# A minibinder on a nucleotidyltransferase domain

The target surface covered by this binder spans several helices and neighbouring loops, mixing aromatic, aliphatic and charged side chains. It belongs to a polymerase beta nucleotidyltransferase domain-containing protein from Candidatus Ratteibacteria. The binder is a 67-residue minibinder with two helices.

Target sequence: MKEKERELLEELKIAFAKERDIIALYLFGSATTNLFSTHSDIDLAILLEEPFNYRRTLLLSAQASLILKKDNIDLLALNTTPLFLTYRILREGKLLFCQDEEILSNFVESILQQYFDFKPDLESYYQDFQYSFKKAYGNR

Starting binder sequence: MSPSFRRYLENQLPMFERFMREYEEELPEIRASSDSEITRAERRYAERRLAFLEAFTQELKFLLRSQ

Modelled complex:
């Protein structure tokens, strides 16, 4: 990771940590998962305090793009992300900060429980879901 | 597909369809907003999320219909 990118990521962490409704921020990307893009180094995921609307995610995604000086930033709200992708992000992503460990812990526990309940089904259909996500997502 | 996983997907589809409708309702205003760095970023994000939701819901509907 370039020194400039590390500095901008630190600025993002500081800015987002001021937003009380951002429970957690994760970094993930092609180096962490191959589901999103072979050309993107930075993808972000947040866990938002409930209730929230998706306009909040629009605002936060735009702010992240401006701070990182990149037009091609993806920001996902874990609250509304499909189960298999959420599990991959929680397992393989790098937690940048967490502002409420009880909320995050309860969320992670819920995701793990659901994932393992449905693991055989997910493994059966995983490539179809992964392909559709990569196709829709990787066309940026 | 197990019956419990099918029920899970059946419960998930309306939620994703609601998110898709919310983006569709907001998108004309987002597209018409004044041109600035932040509004361009918002438009890019909204367009990507809608494309994502359309692809995902289409896959879910296909899976549920074929069973």
């Amino acid at each position: 990771m370039k020194e400039k990118e590390r500095e901008l990521l630190e600025e993002l962490k500081i800015a987002f940590a001021k937003e009380r409704d951002i429970i957690a921020l994760y970094l993930f990307g092609s180096a962490t998962t191959n589901l999103f893009s072979t050309h993107s180094d930075i993808d972000l995921a947040i866990l938002l305090e409930e209730p929230f609307n998706y306009r909040r995610t629009l605002l936060l995604s735009a702010q992240a793009s401006l701070i990182l000086k990149k037009d091609n930033i993806d920001l996902l709200a874990l609250n509304t992300t499909p189960l298999f992708l959420t599990y991959r992000i929680l397992r393989e992503g790098k937690l940048l900060f967490c502002q409420d460990e009880e909320i995050l812990s309860n969320f992670v526990e819920s995701i793990l429980q659901q994932y393992f309940d449905f693991k055989p089904d997910l493994e059966s259909y995983y490539q179809d879901f992964q392909y559709s996500f990569k196709k829709a997502y990787g066309n940026r | 597909m197990s019956p419990s996983f099918r029920r899970y997907l059946e419960n998930q589809l309306p939620m994703f369809e609601r998110f898709m409708r919310e983006y569709e309702e907001e998108l004309p205003e987002i597209r018409a907003s004044s041109d600035s760095e932040i509004t361009r970023a918002e438009r890019r994000y909204a367009e990507r999320r809608l494309a994502f939701l359309e692809a995902f819901t289409q896959e879910l509907k296909f899976l549920l219909r074929s069973q």

No affinity measurements support what follows; the structures and outcomes are all computed predictions. Each variant carries replacements in the binder and is compared with the parent sequence, meaning the best design so far.

## The first helix and the central face

E22→Q: keep or toss, as far as binding goes?

Either, since predicted binding is about the same, and the parent sequence stays. Glutamate and glutamine at this first-helix position both rest against target Y54, which suggests that the contact does not need a negative charge.

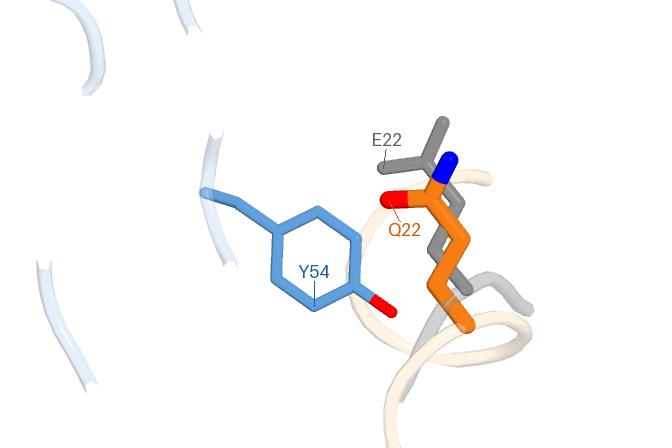
E22→Q beside target Y54, with the old side chain in gray, the new one in orange and target residues in blue. Throughout, dashed lines are the polar contacts of just the one model drawn; some don't hold up in repeat predictions, and the text doesn't count them.

Do S33→E and F56→Y together confer improved recognition of the target?

Yes, predicted recognition improves, and both enter the parent sequence. In the binder's connecting loop, S33 has no lasting contact, while glutamate just grazes target R55. On the second helix, tyrosine retains phenylalanine's packing against target P82 and F129 and also reaches S132. The backbone of binder A55 gains a hydrogen bond to that serine, although binder E59 now lies near the like-charged target D128. Tyrosine's polar tip may suit the edge of this hydrophobic patch, but neither replacement is tested alone.

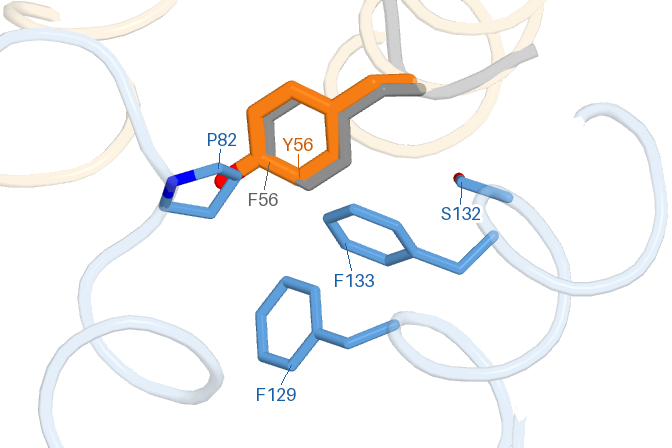
F56→Y among target P82, F129, S132 and F133.

## The start of the second helix

How is binding affected by A41→S?

Negatively, according to the prediction. Serine keeps alanine's contact with target A62 and adds a hydrogen bond to target S65. The contacts do not explain the decline, but they show that an extra hydrogen bond need not improve a design.

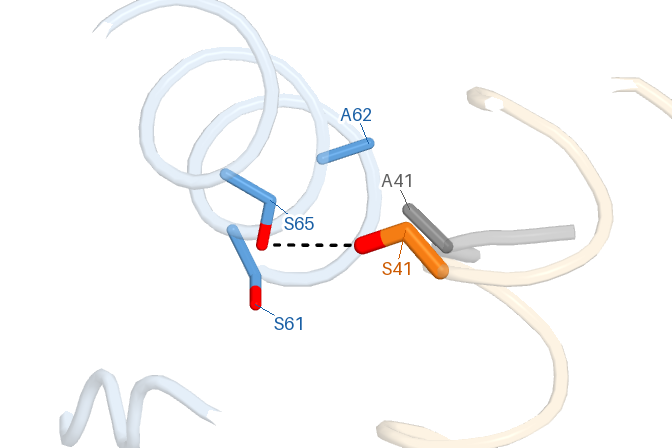
A41→S near target S61, A62 and S65.

Consider A41→H. Does it raise, lower or preserve binding?

It is predicted to preserve binding, and alanine stays. Histidine extends beyond target A62 to S65, L66 and D71, while binder E37 also meets target L66. There appears to be room for a larger side chain here, with no clear reward for filling it.

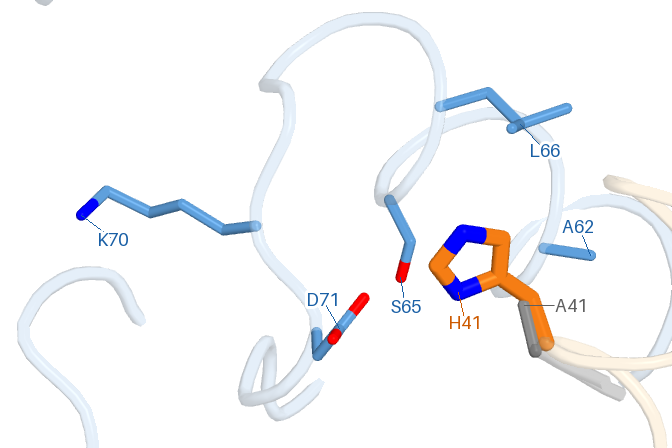
A41→H with target A62, S65, L66, K70 and D71.

## Where the binder's two ends meet the target

Is the F5→H variant expected to keep, gain or lose binding?

It is likely to lose a great deal. F5, early in the binder's first helix, nestles among target F118, D121, L122 and F129. The histidine variant cannot be placed reliably on the target, so its contacts are unknown. A smaller, more polar ring is plausibly a poor match for this largely hydrophobic site.

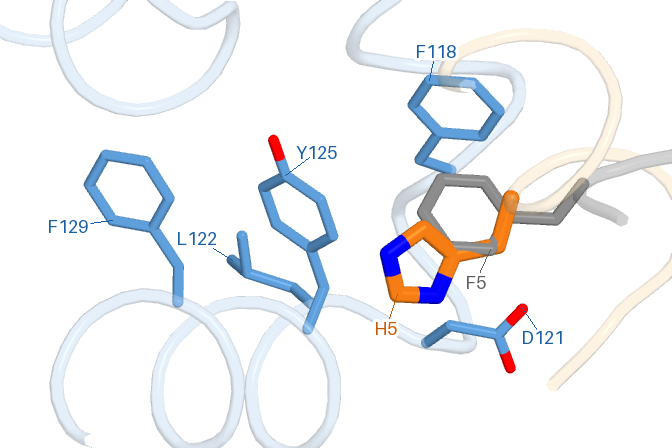
F5→H at the site formed by target F118, D121, L122, Y125 and F129.

How does the Q67→E variant compare with the parent sequence?

It probably matches it, and is not carried forward. Neither side chain holds a stable target contact at the binder's C-terminus in this comparison. The backbone hydrogen bond from binder A55 to target S132 disappears at no apparent cost.

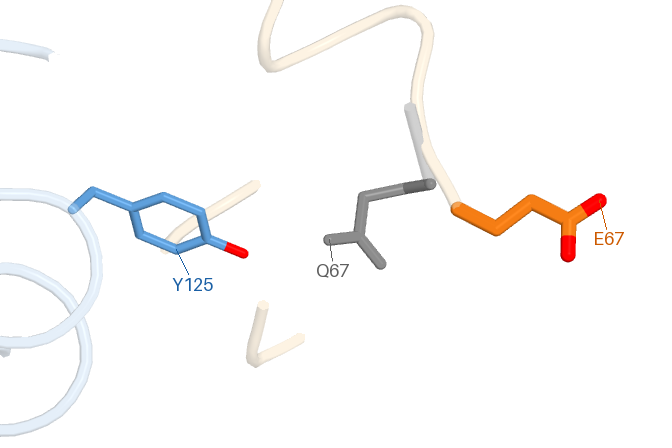
Q67→E shown with target Y125.

For binding, is S2→T one to keep or toss?

Either; computed binding hardly changes, so serine remains. Both residues hydrogen-bond to target D121 through backbone and side chain, consistent with their shared hydroxyl serving equally well in this N-terminal loop. Elsewhere, binder E37 meets target L66, and binder E59 gains a hydrogen bond to target S132 as binder A55 loses its own.

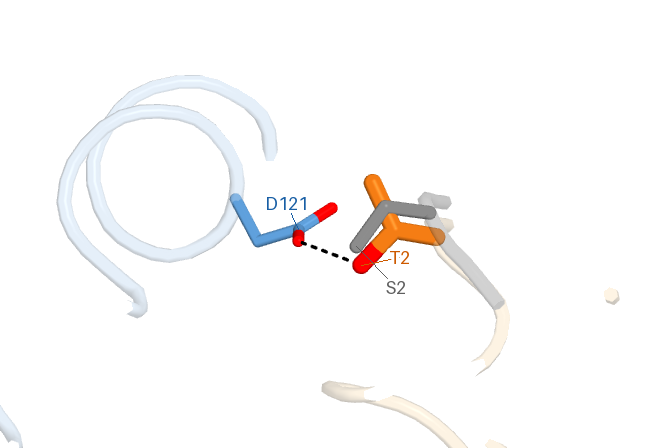
S2→T next to target D121.

Does L63→F improve recognition of the target?

No, modelled recognition worsens. Leucine, late in the second helix, touches target Y125 and F129, whereas phenylalanine retains only Y125. Binder F5 and L9 gain packing on that tyrosine, and binder Y8 bonds to the backbone of target L83, but binder M1 lets go of target Y125 and binder F16 leaves target T80. The bulkier ring may force an unhelpful rearrangement.

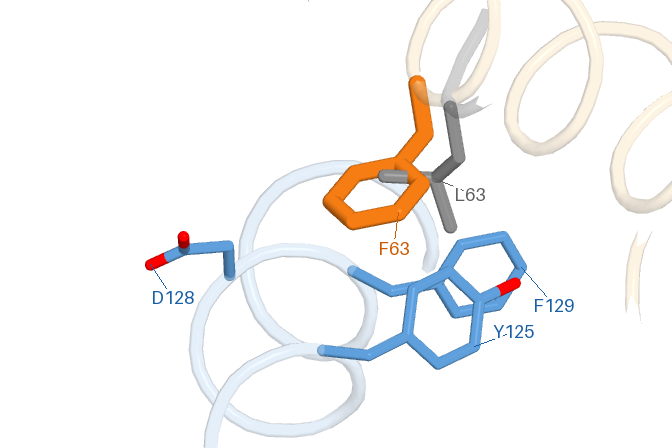
L63→F beside target Y125, D128 and F129.

What happens to binding when R44→E is combined with L63→F?

It falls sharply in the prediction. F63 brings the same contact shifts as before. On the second helix, R44 packs against target D71, forms a salt bridge with it and hydrogen-bonds to its backbone, while glutamate scarcely reaches it. Since L63→F alone does less harm, the further decline probably comes from facing that aspartate with another negative charge.

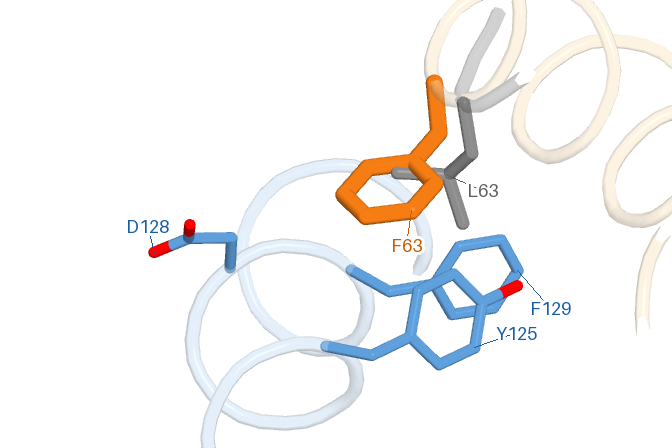
L63→F in the variant that also carries R44→E, with target Y125, D128 and F129.

## Along the second helix

Consider I38→Q. Is binding raised, lowered or preserved?

Predicted binding is raised, and Q38 joins the parent sequence. Near the start of the second helix, both side chains lie against target L66, and the hydrogen bond from binder A55 to target S132 is lost. These contacts leave the gain unexplained, though a polar amide may be more comfortable than isoleucine at the rim of an interface.

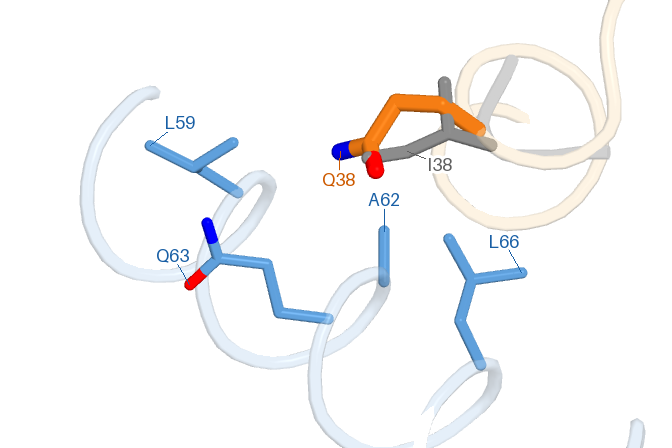
I38→Q near target L59, A62, Q63 and L66.

Would you expect R48→L to keep, gain or lose binding?

It is likely to lose binding. Leucine maintains the packing against target Y137 and removes a positive charge from beside target R140, but gives up the salt bridge to target D74. Binder contacts around target Y54 and L58 also shift. The salt bridge appears to be worth more than the relief from repulsion.

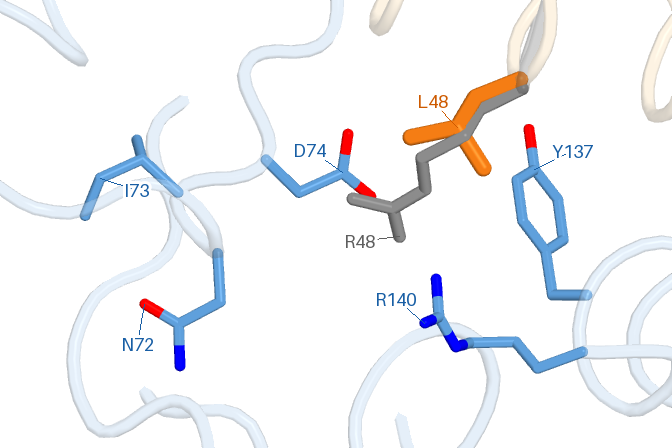
R48→L with target N72, I73, D74, Y137 and R140.

How does E59→I fare against the parent sequence?

It probably performs about as well, and glutamate is retained. Isoleucine keeps contact with target D128 and S132, adds F129 and removes the like-charge pairing with D128. Meanwhile, binder F16 loses target T80. The seemingly better local chemistry brings no net predicted benefit.

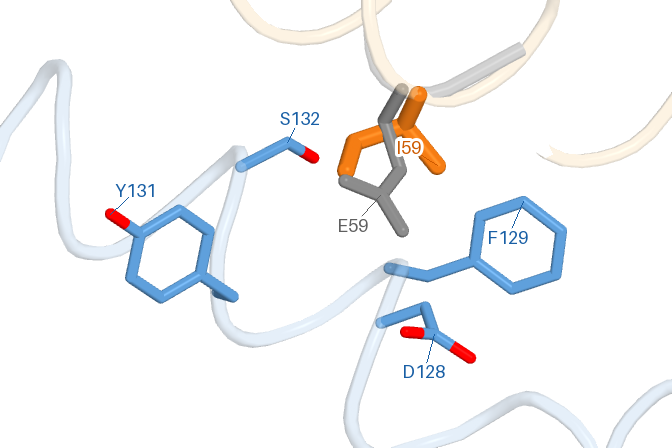
E59→I beside target D128, F129, Y131 and S132.

## The packing faces of both helices

F5→L: keep or toss?

Toss; predicted binding is far worse. Leucine still meets target D121, L122 and Y125, but misses F118 and F129, both of which phenylalanine reaches. Farther away, binder R49 loses a hydrogen bond to target T80, and binder F52 parts from target Y137. Hydrophobic character alone seems insufficient at position 5.

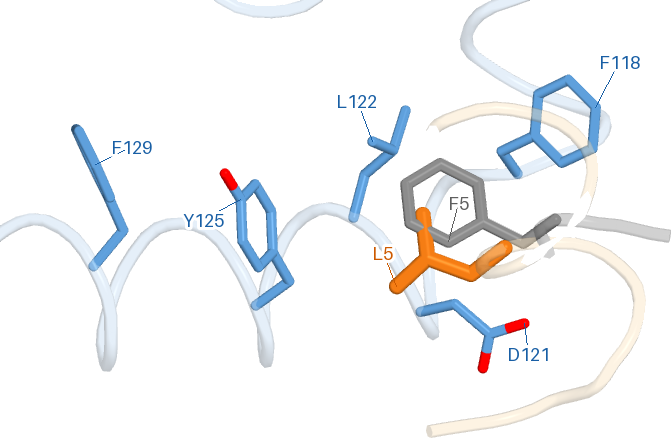
F5→L among target F118, D121, L122, Y125 and F129.

Does pairing F16→D with F52→I confer better recognition?

No, computed recognition worsens greatly. On the first helix, F16 covers target T80 and P82, while aspartate finds no lasting partner. On the second, isoleucine keeps target F133 and Y137 and adds A136, but loses P82. Hydrogen bonds made by binder M1, R44 and R49 also vanish. Stripping both rings from the target proline is a plausible cause, although the blame cannot be divided between the replacements.

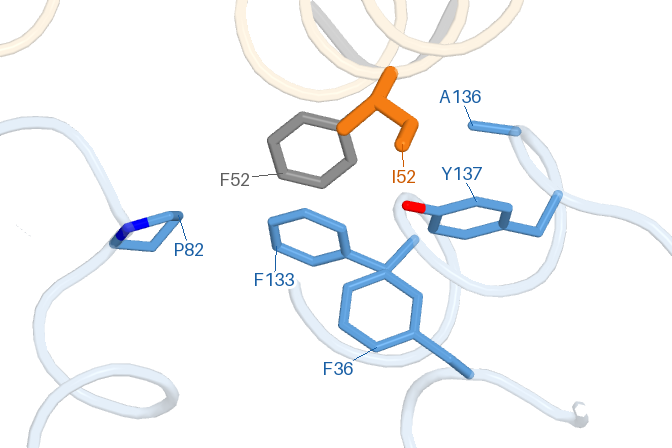
F52→I, from the variant that also carries F16→D, with target F36, P82, F133, A136 and Y137.

How is binding affected by A51→P?

Very negatively, in the model. Proline sits against target A136, which alanine only brushes, but it lies in the middle of the second helix and cannot donate a backbone hydrogen bond. A distorted helix would fit the scattered changes elsewhere, including binder F16 losing target P82 and binder Y45 losing target T57.

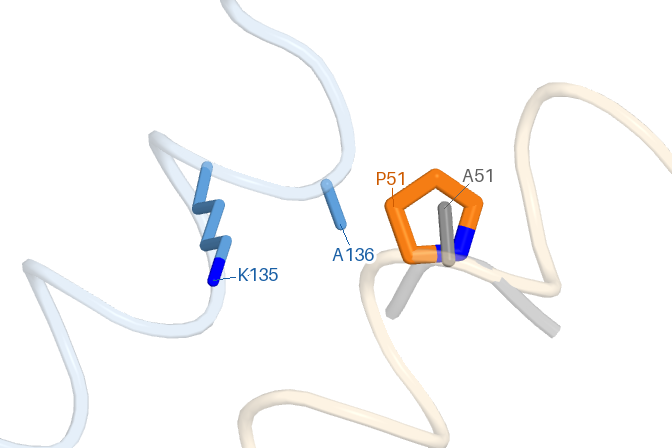
A51→P near target K135 and A136.

Take F5→I. Does it raise, lower or preserve binding?

It lowers predicted binding steeply. Like leucine, isoleucine retains target D121, L122 and Y125 while losing F118 and F129. Binder M1 and S2 also lose their backbone hydrogen bonds to the target, and new contacts from binder Y8 and L9 evidently fail to compensate. Taken with histidine and leucine, this suggests a need for a large, nonpolar aromatic ring.

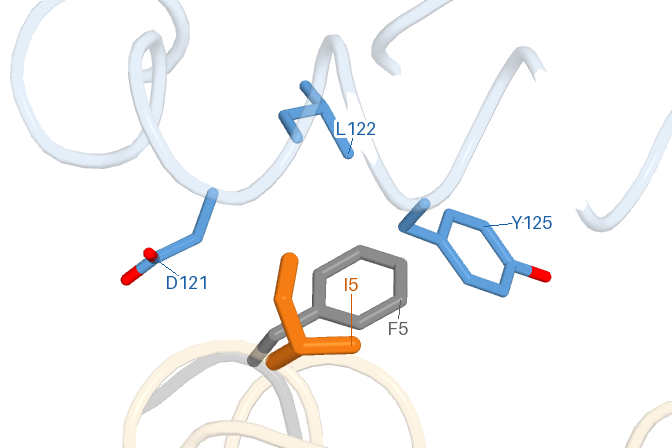
F5→I with target D121, L122 and Y125, the old binder laid onto the new pose.

Is A46→T expected to keep, gain or lose binding?

It is expected to lose binding. Alanine and threonine both make only glancing contact with target L58, so the interface offers no clear explanation. One possibility is that β-branched threonine supports the second helix less well.

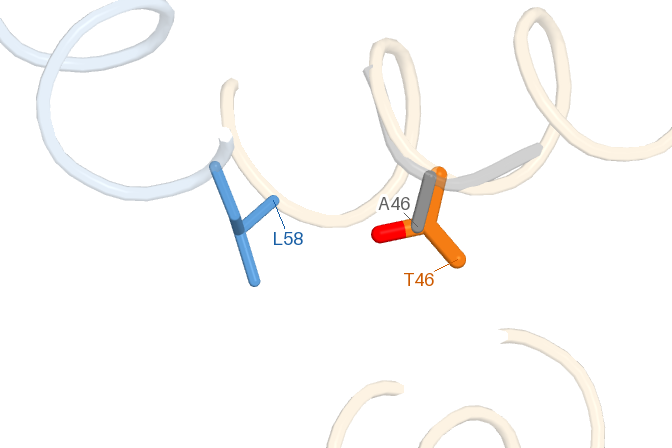
A46→T beside target L58.

How does F16→W measure up to the parent sequence?

It probably outperforms it, and W16 is carried forward. Tryptophan preserves the first helix's contacts with target T80 and P82 and adds T81 between them. Its broader ring seems to cover this target loop more completely.

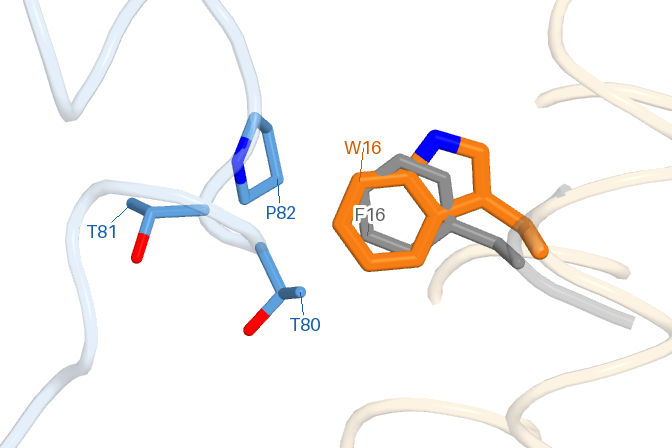
F16→W against target T80, T81 and P82.

E42→M with E59→S: keep or toss?

Toss; modelled binding worsens. Both sit on the second helix. Methionine leans on target L58 as glutamate does, while serine exchanges contact with target D128 for a hydrogen bond to the backbone of target F133. Binder Y23 and F52 pick up target T57 and F36, respectively, but binder F5 loses target F129 and binder F52 loses target A136. Neither replacement can be singled out as the cause.

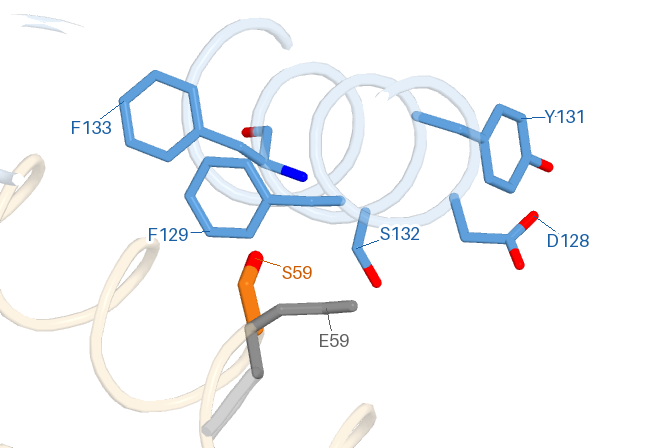
E59→S, from the variant that also carries E42→M, with target D128, F129, Y131, S132 and F133.

## The whole interface

The best design combines F16→W, S33→E, I38→Q and F56→Y. It is predicted to bind far better than the starting design, and its interface is modelled with confidence.

Final binder sequence: MSPSFRRYLENQLPMWERFMREYEEELPEIRAESDSEQTRAERRYAERRLAFLEAYTQELKFLLRSQ

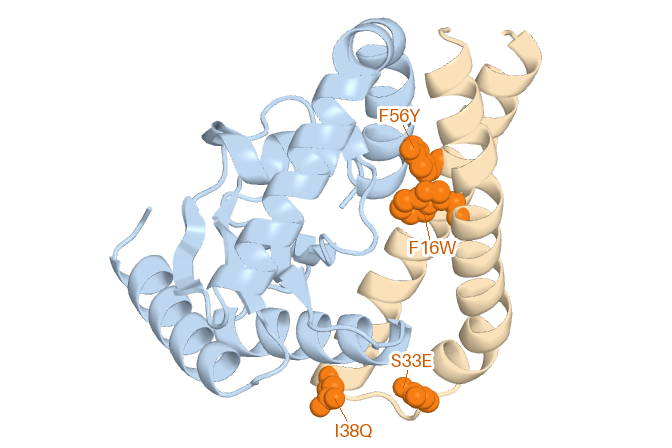
The final complex, with the target in pale blue, the binder in pale orange and the side chains that differ from the start as orange spheres.

The predictions favor aromatic binder side chains on the target's hydrophobic patches: phenylalanine at position 5 reaching target F118 and F129, and tryptophan at 16 over target T80 through P82. Binder F52 and Y56 also meet that proline, though the evidence for each comes from paired replacements. At position 63, leucine is preferred to the larger phenylalanine.

They also favor arginines at binder positions 44 and 48, opposite target D71 and D74, and glutamine over isoleucine at 38. Positions 2, 22, 59 and 67 tolerate the single replacements tried, and 41 accepts histidine. On these predictions, the things to avoid in the binder are histidine or aliphatic side chains at 5, loss of either arginine's salt bridge, joint removal of the rings at 16 and 52, serine at 41, and threonine at 46 or proline at 51 within the second helix.